Substitutions in a minibinder against a Sphingopyxis DUF4440 protein

The target is a DUF4440 domain-containing protein from Sphingopyxis, and the sequence used here may represent just one domain. The site is a patch of β-strands and neighbouring loops, which the 85-residue binder approaches with its third and fourth helices and adjoining loops.

Target sequence: MQVIEAIAACDEALRTAMLAGDAEALEQLLADDMIFVDQQGVRRSRDDDIAAHRSGLLDLSSLDFRGDRLVRPYGDLASVVVTTDVAGSYGGTAFFGTFSYLRLWKQQGDRWQIILAQCTACPSSEL

Starting binder: GKKKKLSKEERKEERRRELLEQLQDLPPAAREFIEIIIEEIEAGEQDPFDAAQQLFQFLQEQGVKVPPGMTKDELIEAVKEYLRQ

Predicted structure:
């Protein structure tokens, strides 16, 4: 269970870093060339994501999971799927939504980093 | 006046007050809809976060600006306080 526990710990560190707006922690968890595809299909770079957290443009108030993370290892890769209830603000405008996140973690020496992530709005959160 | 840094609890209270001020002008039909949603939460008939999303969208449709930073619990508690008035 070592890999699954390690990925769950990394993914929890990610959740904590996002809630805190901790850009330094995000720099350790996100690969240099990471791409995030948001709920609208827009591709966001690692640096754009970190900058949004650092500046407070994206300010998350809560990230609560509905159920457990589904973690699956694939050698030096591992996937995480988790449904998350998200409250926050973007540019000073409040938002609430439920999203399914897929994150792909890759082993980079002694650490794991996200190389690809996508979120999809859950049907109830879209109206 | 309030140029110093507010504590976490002071920011929470400010958000609650700002929302409540806006709720006072809602028409009776809007209040009735809010009552139904709260009753569904209390009866266990709807997930509280789904209900918070419904409330959030409804309030925005009514012209209410939900303060940034509110959580599910803060929104639900503020609305419950409004209903007690």
């Amino acid at each position: 269970m070592q890999v699954i526990e390690a990925i769950a710990a990394c993914d929890e560190a990610l959740r904590t870093a996002m809630l805190a707006g901790d850009a330094e922690a995000l720099e350790q968890l996100l690969a240099d060339d990471m791409i995030f595809v948001d709920q609208q299909g827009v591709r966001r770079s690692r640096d754009d994501d970190i900058a949004a957290h650092r500046s407070g443009l994206l300010d998350l108030s809560s990230l609560d999971f509905r159920g457990d993370r589904l973690v699956r290892p694939y050698g030096d890769l591992a996937s995480v799927v988790v449904t998350t209830d998200v409250a926050g603000s973007y540019g000073g405008t409040a938002f609430f939504g439920t999203f399914s996140y897929l994150r792909l973690w890759k082993q980079q020496g002694d650490r794991w980093q996200i190389i690809l992530a996508q979120c999809t709005a859950c049907p109830s959160s879209e109206l | 006046g309030k140029k110093k840094k507010l504590s976490k609890e002071e920011r929470k209270e400010e958000r609650r007050r700002e929302l409540l001020e806006q709720l006072q002008d809602l028409p009776p039909a809007a209040r009735e809809f809010i009552e139904i949603i709260i009753e569904e939460i209390e009866a266990g008939e709807q997930d509280p976060f789904d209900a918070a999303q419904q409330l959030f969208q409804f309030l925005q449709e009514q012209g209410v600006k939900v303060p940034p930073g509110m959580t599910k619990d803060e929104l639900i508690e503020a609305v419950k306080e409004y209903l007690r008035q």

The structures and binding effects below, however plausible, are predictions and have not been measured. Every substitution is in the binder, and each mutant is compared with the parent sequence, meaning the best design up to that point.

1. T71I replaces a loop threonine that rests against target S61. Relative to the parent sequence, predicted binding deteriorates sharply. The mutant cannot be placed reliably on the target, so there are no new contacts to read. In this background, the larger side chain or the missing hydroxyl may unsettle the loop.

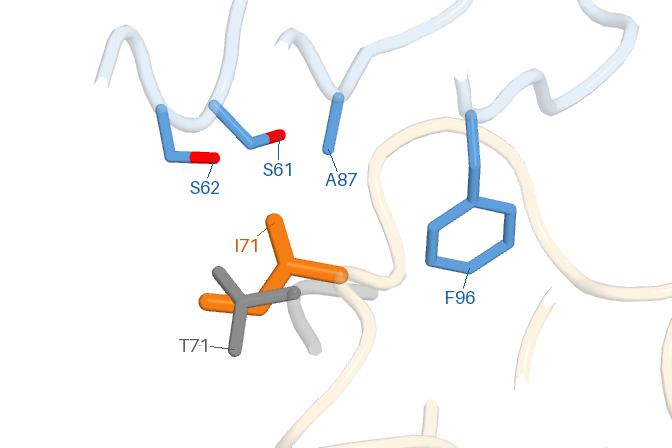
T71I near target S61, S62, A87 and F96, with the old side chain gray, the new one orange and target residues blue. These views use one predicted model apiece and draw its polar contacts as dashes; the text goes by what most predictions agree on, which may be fewer bonds.

2. Q53N/L75V shortens two side chains that touch target F96. Q53, in helix 3, also meets target G97 and hydrogen-bonds to T98, while L75 comes in from helix 4. Modelled binding trails far behind that of the parent sequence, and no dependable complex emerges. Each replacement keeps the chemistry but is a carbon shorter, so either may fail to reach.

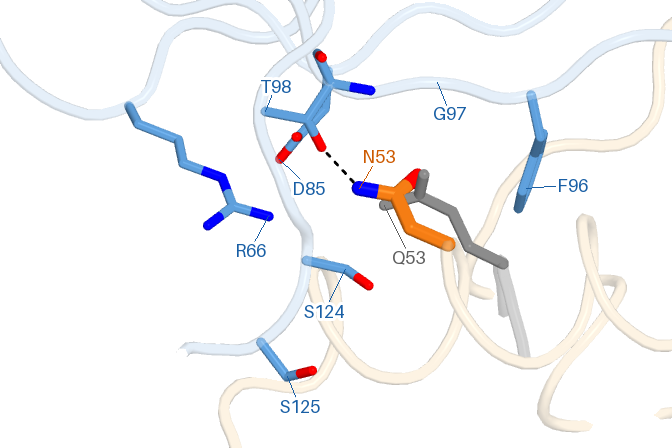
Q53N with target F96, G97 and T98.

3. F49V/V66P changes a helix 3 phenylalanine lying across target D85, V86, F96 and G97, and a loop valine touching target A94. The pair is expected to weaken binding greatly, and the binder's position becomes uncertain. Valine covers much less surface than a ring, and proline restricts the backbone; either could be responsible.

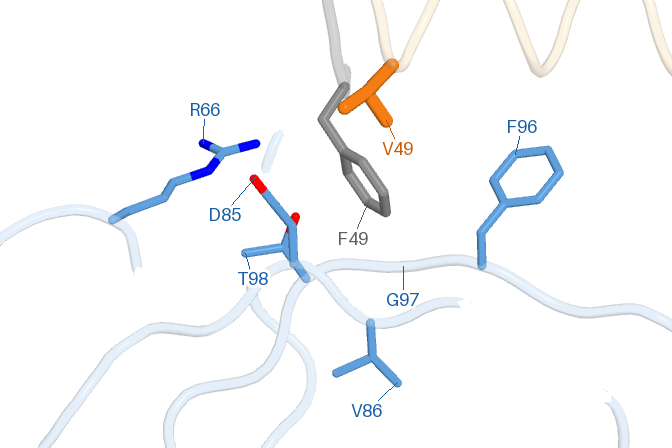
F49V with target D85, V86, F96 and G97.

4. D50A removes a helix 3 carboxylate that forms a salt bridge with target R66. With alanine in place, the target is predicted to be engaged far worse, with no trustworthy docking arrangement. Binder D47 also pairs with that arginine in the parent sequence, but apparently cannot compensate alone.

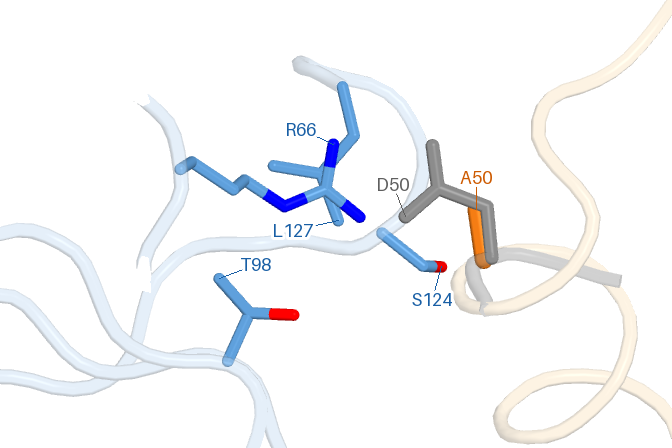
D50A with target R66, T98 and S124.

5. I36A/A52V trims a helix 2 residue that has no persistent target contact and enlarges a helix 3 alanine that touches target F96. Predicted binding improves, and this mutant becomes the parent sequence. V52 still meets F96, and A36 likewise makes no lasting contact. Valine plausibly fits the ring more snugly, but position 36 could act through the binder's own packing, so neither substitution can take sole credit.

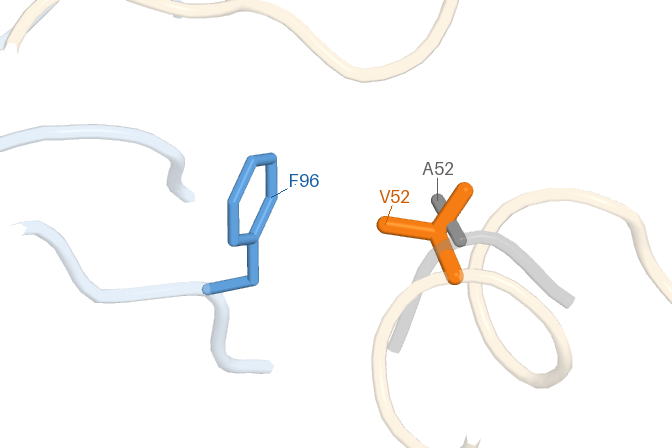
A52V with target F96.

6. F49S/Q53K alters the ring covering target D85, V86, F96 and G97, and the glutamine that now hydrogen-bonds to both the side chain and backbone of target T98. Computed binding falls far short of the parent's, without a credible binding mode. Serine offers little nonpolar surface, while lysine cannot accept a hydrogen bond and brings positive charge near target R66. Both could contribute.

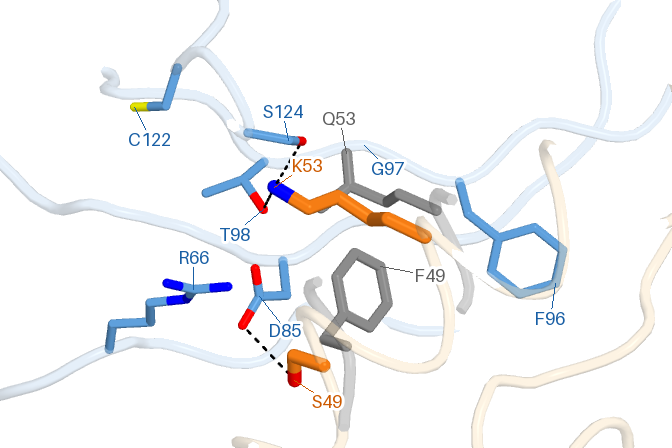
F49S/Q53K with target R66, D85, F96, G97 and T98.

7. F56Y adds a hydroxyl to the helix 3 ring that lies along target A94, F95 and F96. This is expected to weaken binding severely, and the complex is no longer well defined. The hydroxyl may lack room or a hydrogen-bonding partner, which would make even this conservative substitution costly.

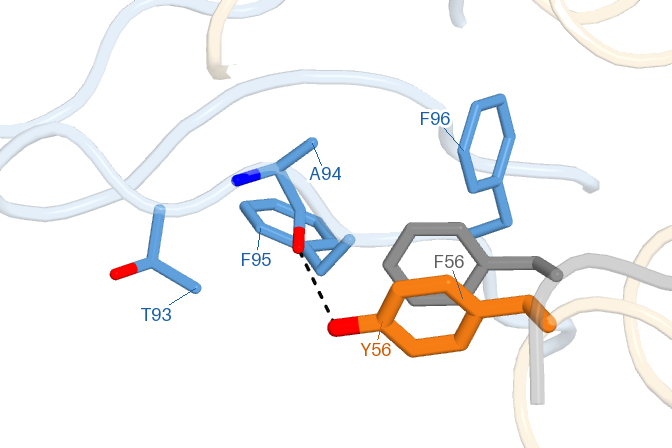
F56Y with target A94, F95 and F96.

8. F49S/V52L changes two helix 3 residues that share target F96, with F49 also covering target D85, V86 and G97. The mutant engages the target much more poorly in the prediction and finds no convincing orientation. Losing the ring could suffice, as in the other F49S mutant, so this says little about leucine at 52.

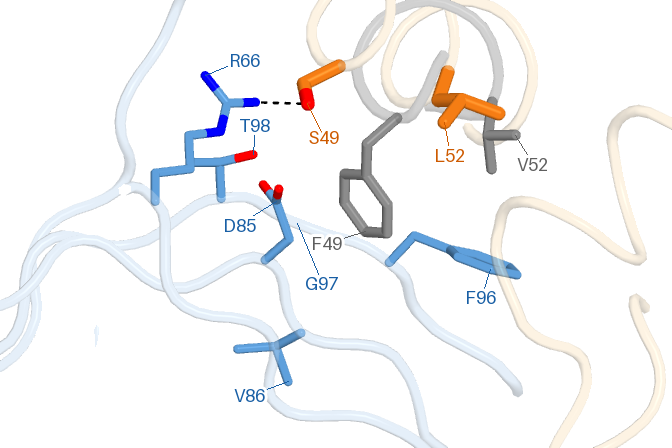
F49S/V52L with target D85, V86, F96 and G97.

9. D50Q/T71M replaces the aspartate paired with target R66 and the threonine that now only grazes target S61 and F96. Predicted binding drops steeply, and the placement is unreliable. Glutamine is polar but cannot form a salt bridge, which fits the D50A result. The effect of methionine cannot be separated out.

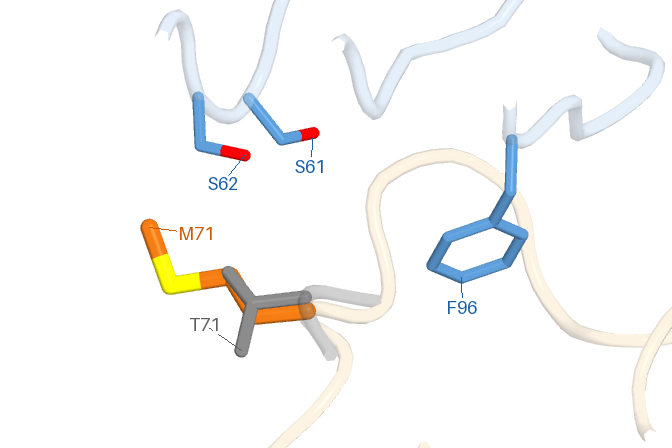
T71M, overlaid on the earlier design's pose, with target S61, S62 and F96.

10. V66L lengthens a loop residue that brushes target A94 and F96 in this parent. Modelled binding lags far behind, with no well-supported complex. Such light contacts do not explain so large a loss; valine's compact, β-branched shape may help to organize the binder's loop.

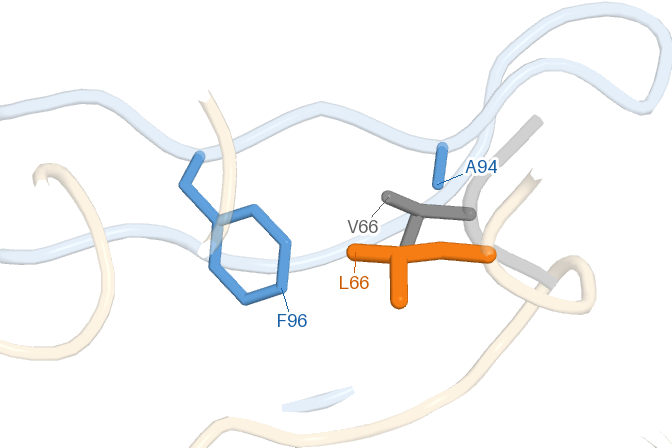
V66L with target A94 and F96.

11. V52E/V66E puts carboxylates in place of the valine against target F96 and the valine skimming target A94 and F96. The substitutions are expected to weaken binding drastically, and the binder has no settled position. Burying charge against this nonpolar surface is probably expensive, though the two effects cannot be told apart.

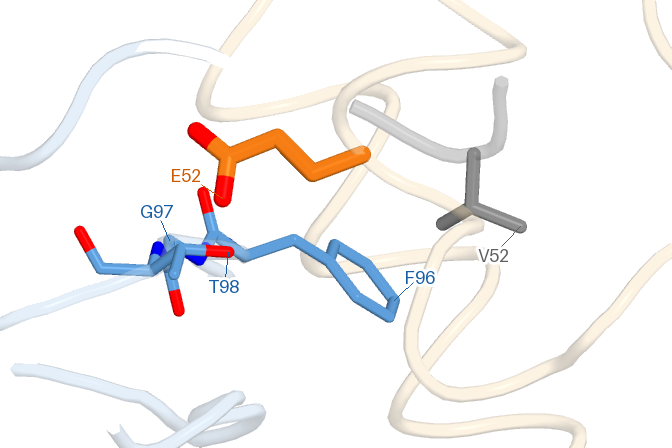
V52E, overlaid on the earlier design's pose, with target F96, G97 and T98.

12. T71I returns, now in the I36A/A52V background, where the threonine makes only glancing contact with target S61 and F96. With isoleucine in place, the target is predicted to be engaged far better, and this mutant becomes the parent sequence. I71 sits against target S61 and S62, while the backbone hydrogen bond from binder G69 to target S61 is lost. The added packing seems to outweigh that loss. Since the same substitution fared badly in the starting binder, I36A/A52V may have shifted or steadied the complex enough to accommodate it.

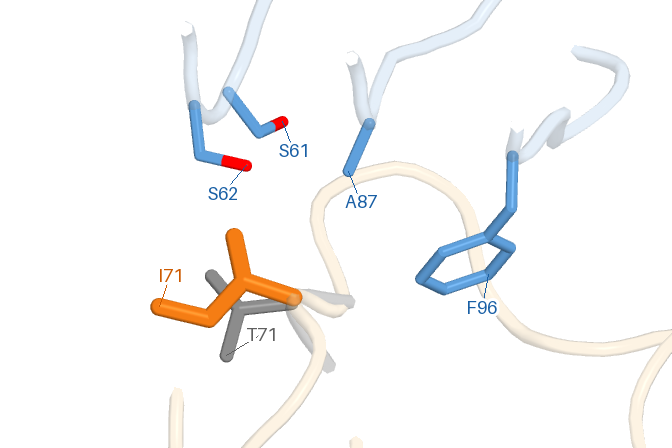
T71I with target S61, S62, A87 and F96.

13. F56G/I71L removes the ring along target A94, F95 and F96 and reshapes the side chain against target S61 and S62. Relative to the new parent, predicted binding deteriorates badly, and no reliable complex forms. Glycine gives up the aromatic packing and tends to destabilize helices, which could mask any effect of leucine at 71.

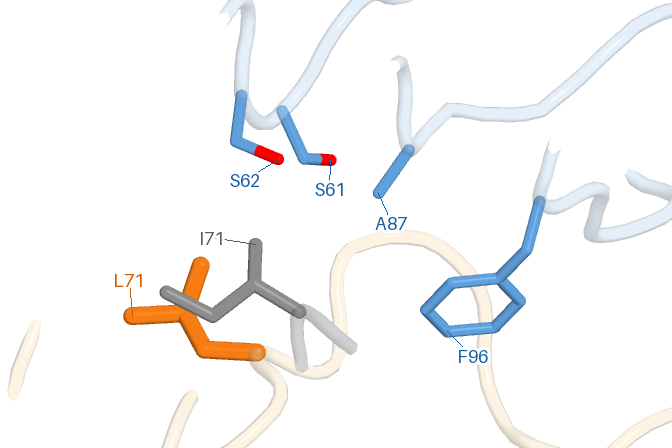
I71L, overlaid on the earlier design's pose, with target S61, S62, A87 and F96.

14. P67I/G69N changes two loop residues that lightly touch target A94 and S61, respectively. Computed binding is far poorer than the parent's, and the docking is ambiguous. The contacts offer little explanation. Proline and glycine have unusual backbone preferences, so replacing either may distort the loop that presents V66 and I71.

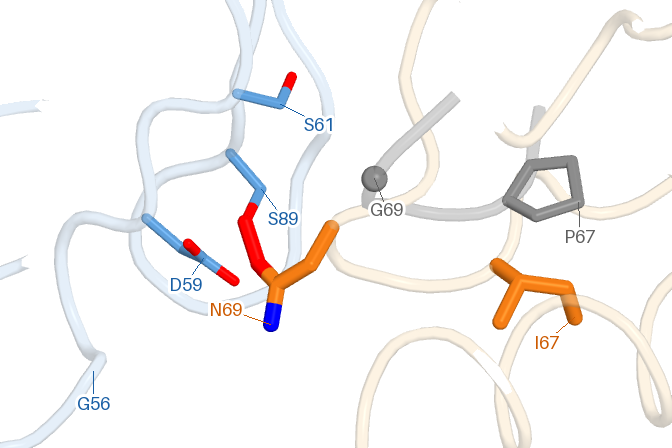
P67I/G69N with target D59, S61 and S89.

15. D47V/D50S removes both salt bridges to target R66, along with the like-charge proximity of loop residue D47 to target D85. This is expected to weaken binding greatly. V47 makes no lasting contact, and S50 merely brushes target S124. Binder F49 also loses target V86, and binder Q53 loses target G97. The acidic pair probably helps seat helix 3, and relieving any repulsion from D85 does not appear to compensate.

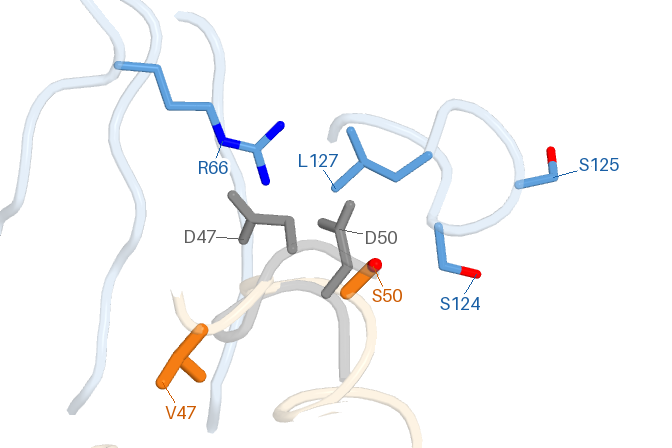
D47V/D50S with target R66, S124 and S125.

16. F49M exchanges the ring over target D85, V86, F96 and G97 for a flexible nonpolar chain. With methionine, predicted engagement is much worse than with the parent sequence. M49 still touches D85, F96 and G97 but misses V86. This single substitution suggests that hydrophobicity is not enough here and that a broad, rigid ring matters, consistent with the valine and serine mutants.

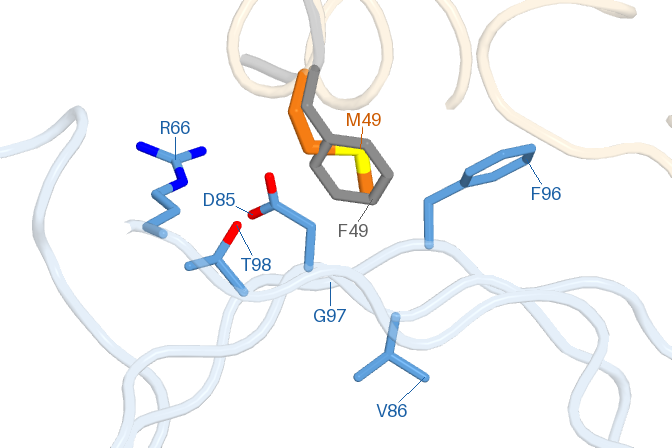
F49M with target D85, V86, F96 and G97.

The best design overall is mutant 12, carrying I36A/A52V/T71I. Its interface is modelled with confidence, and its predicted binding is far better than that of the starting binder.

Final binder: GKKKKLSKEERKEERRRELLEQLQDLPPAAREFIEAIIEEIEAGEQDPFDAVQQLFQFLQEQGVKVPPGMIKDELIEAVKEYLRQ

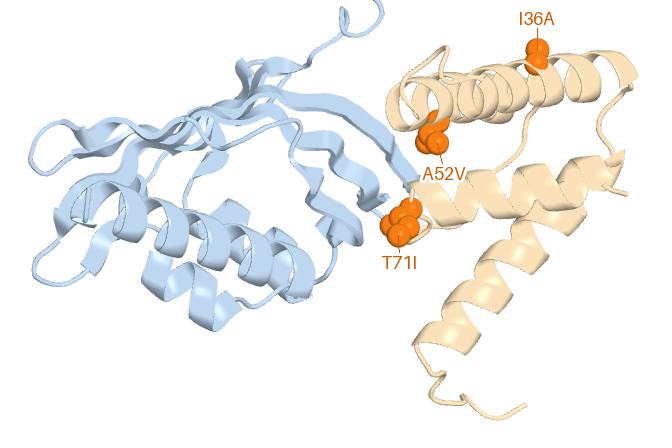
The final complex, with the target pale blue, the binder pale orange and side chains that differ from the start shown as orange spheres.

The predictions favor a binder that surrounds target F96 with closely fitted side chains, supplied here by F49, V52, Q53, F56 and L75. The evidence is clearest for phenylalanine at 49 and 56, where even methionine and tyrosine, respectively, are costly. Valine at 52 is favored in combination with alanine at 36. Glutamine at 53, which hydrogen-bonds to target T98, and leucine at 75 are worth keeping, although neither was changed alone.

Beside that patch, the predictions favor negative charge facing target R66, from D50 and probably D47. In the binder's loop they favor valine at 66 against target A94, the proline and glycine at 67 and 69, and isoleucine at 71 against target S61 and S62, the last only with I36A/A52V present. They argue against shrinking the aromatic residues, putting charge or a hydroxyl against the nonpolar patch, neutralizing the partners of target R66, and assuming that a similar side chain will fit equally well.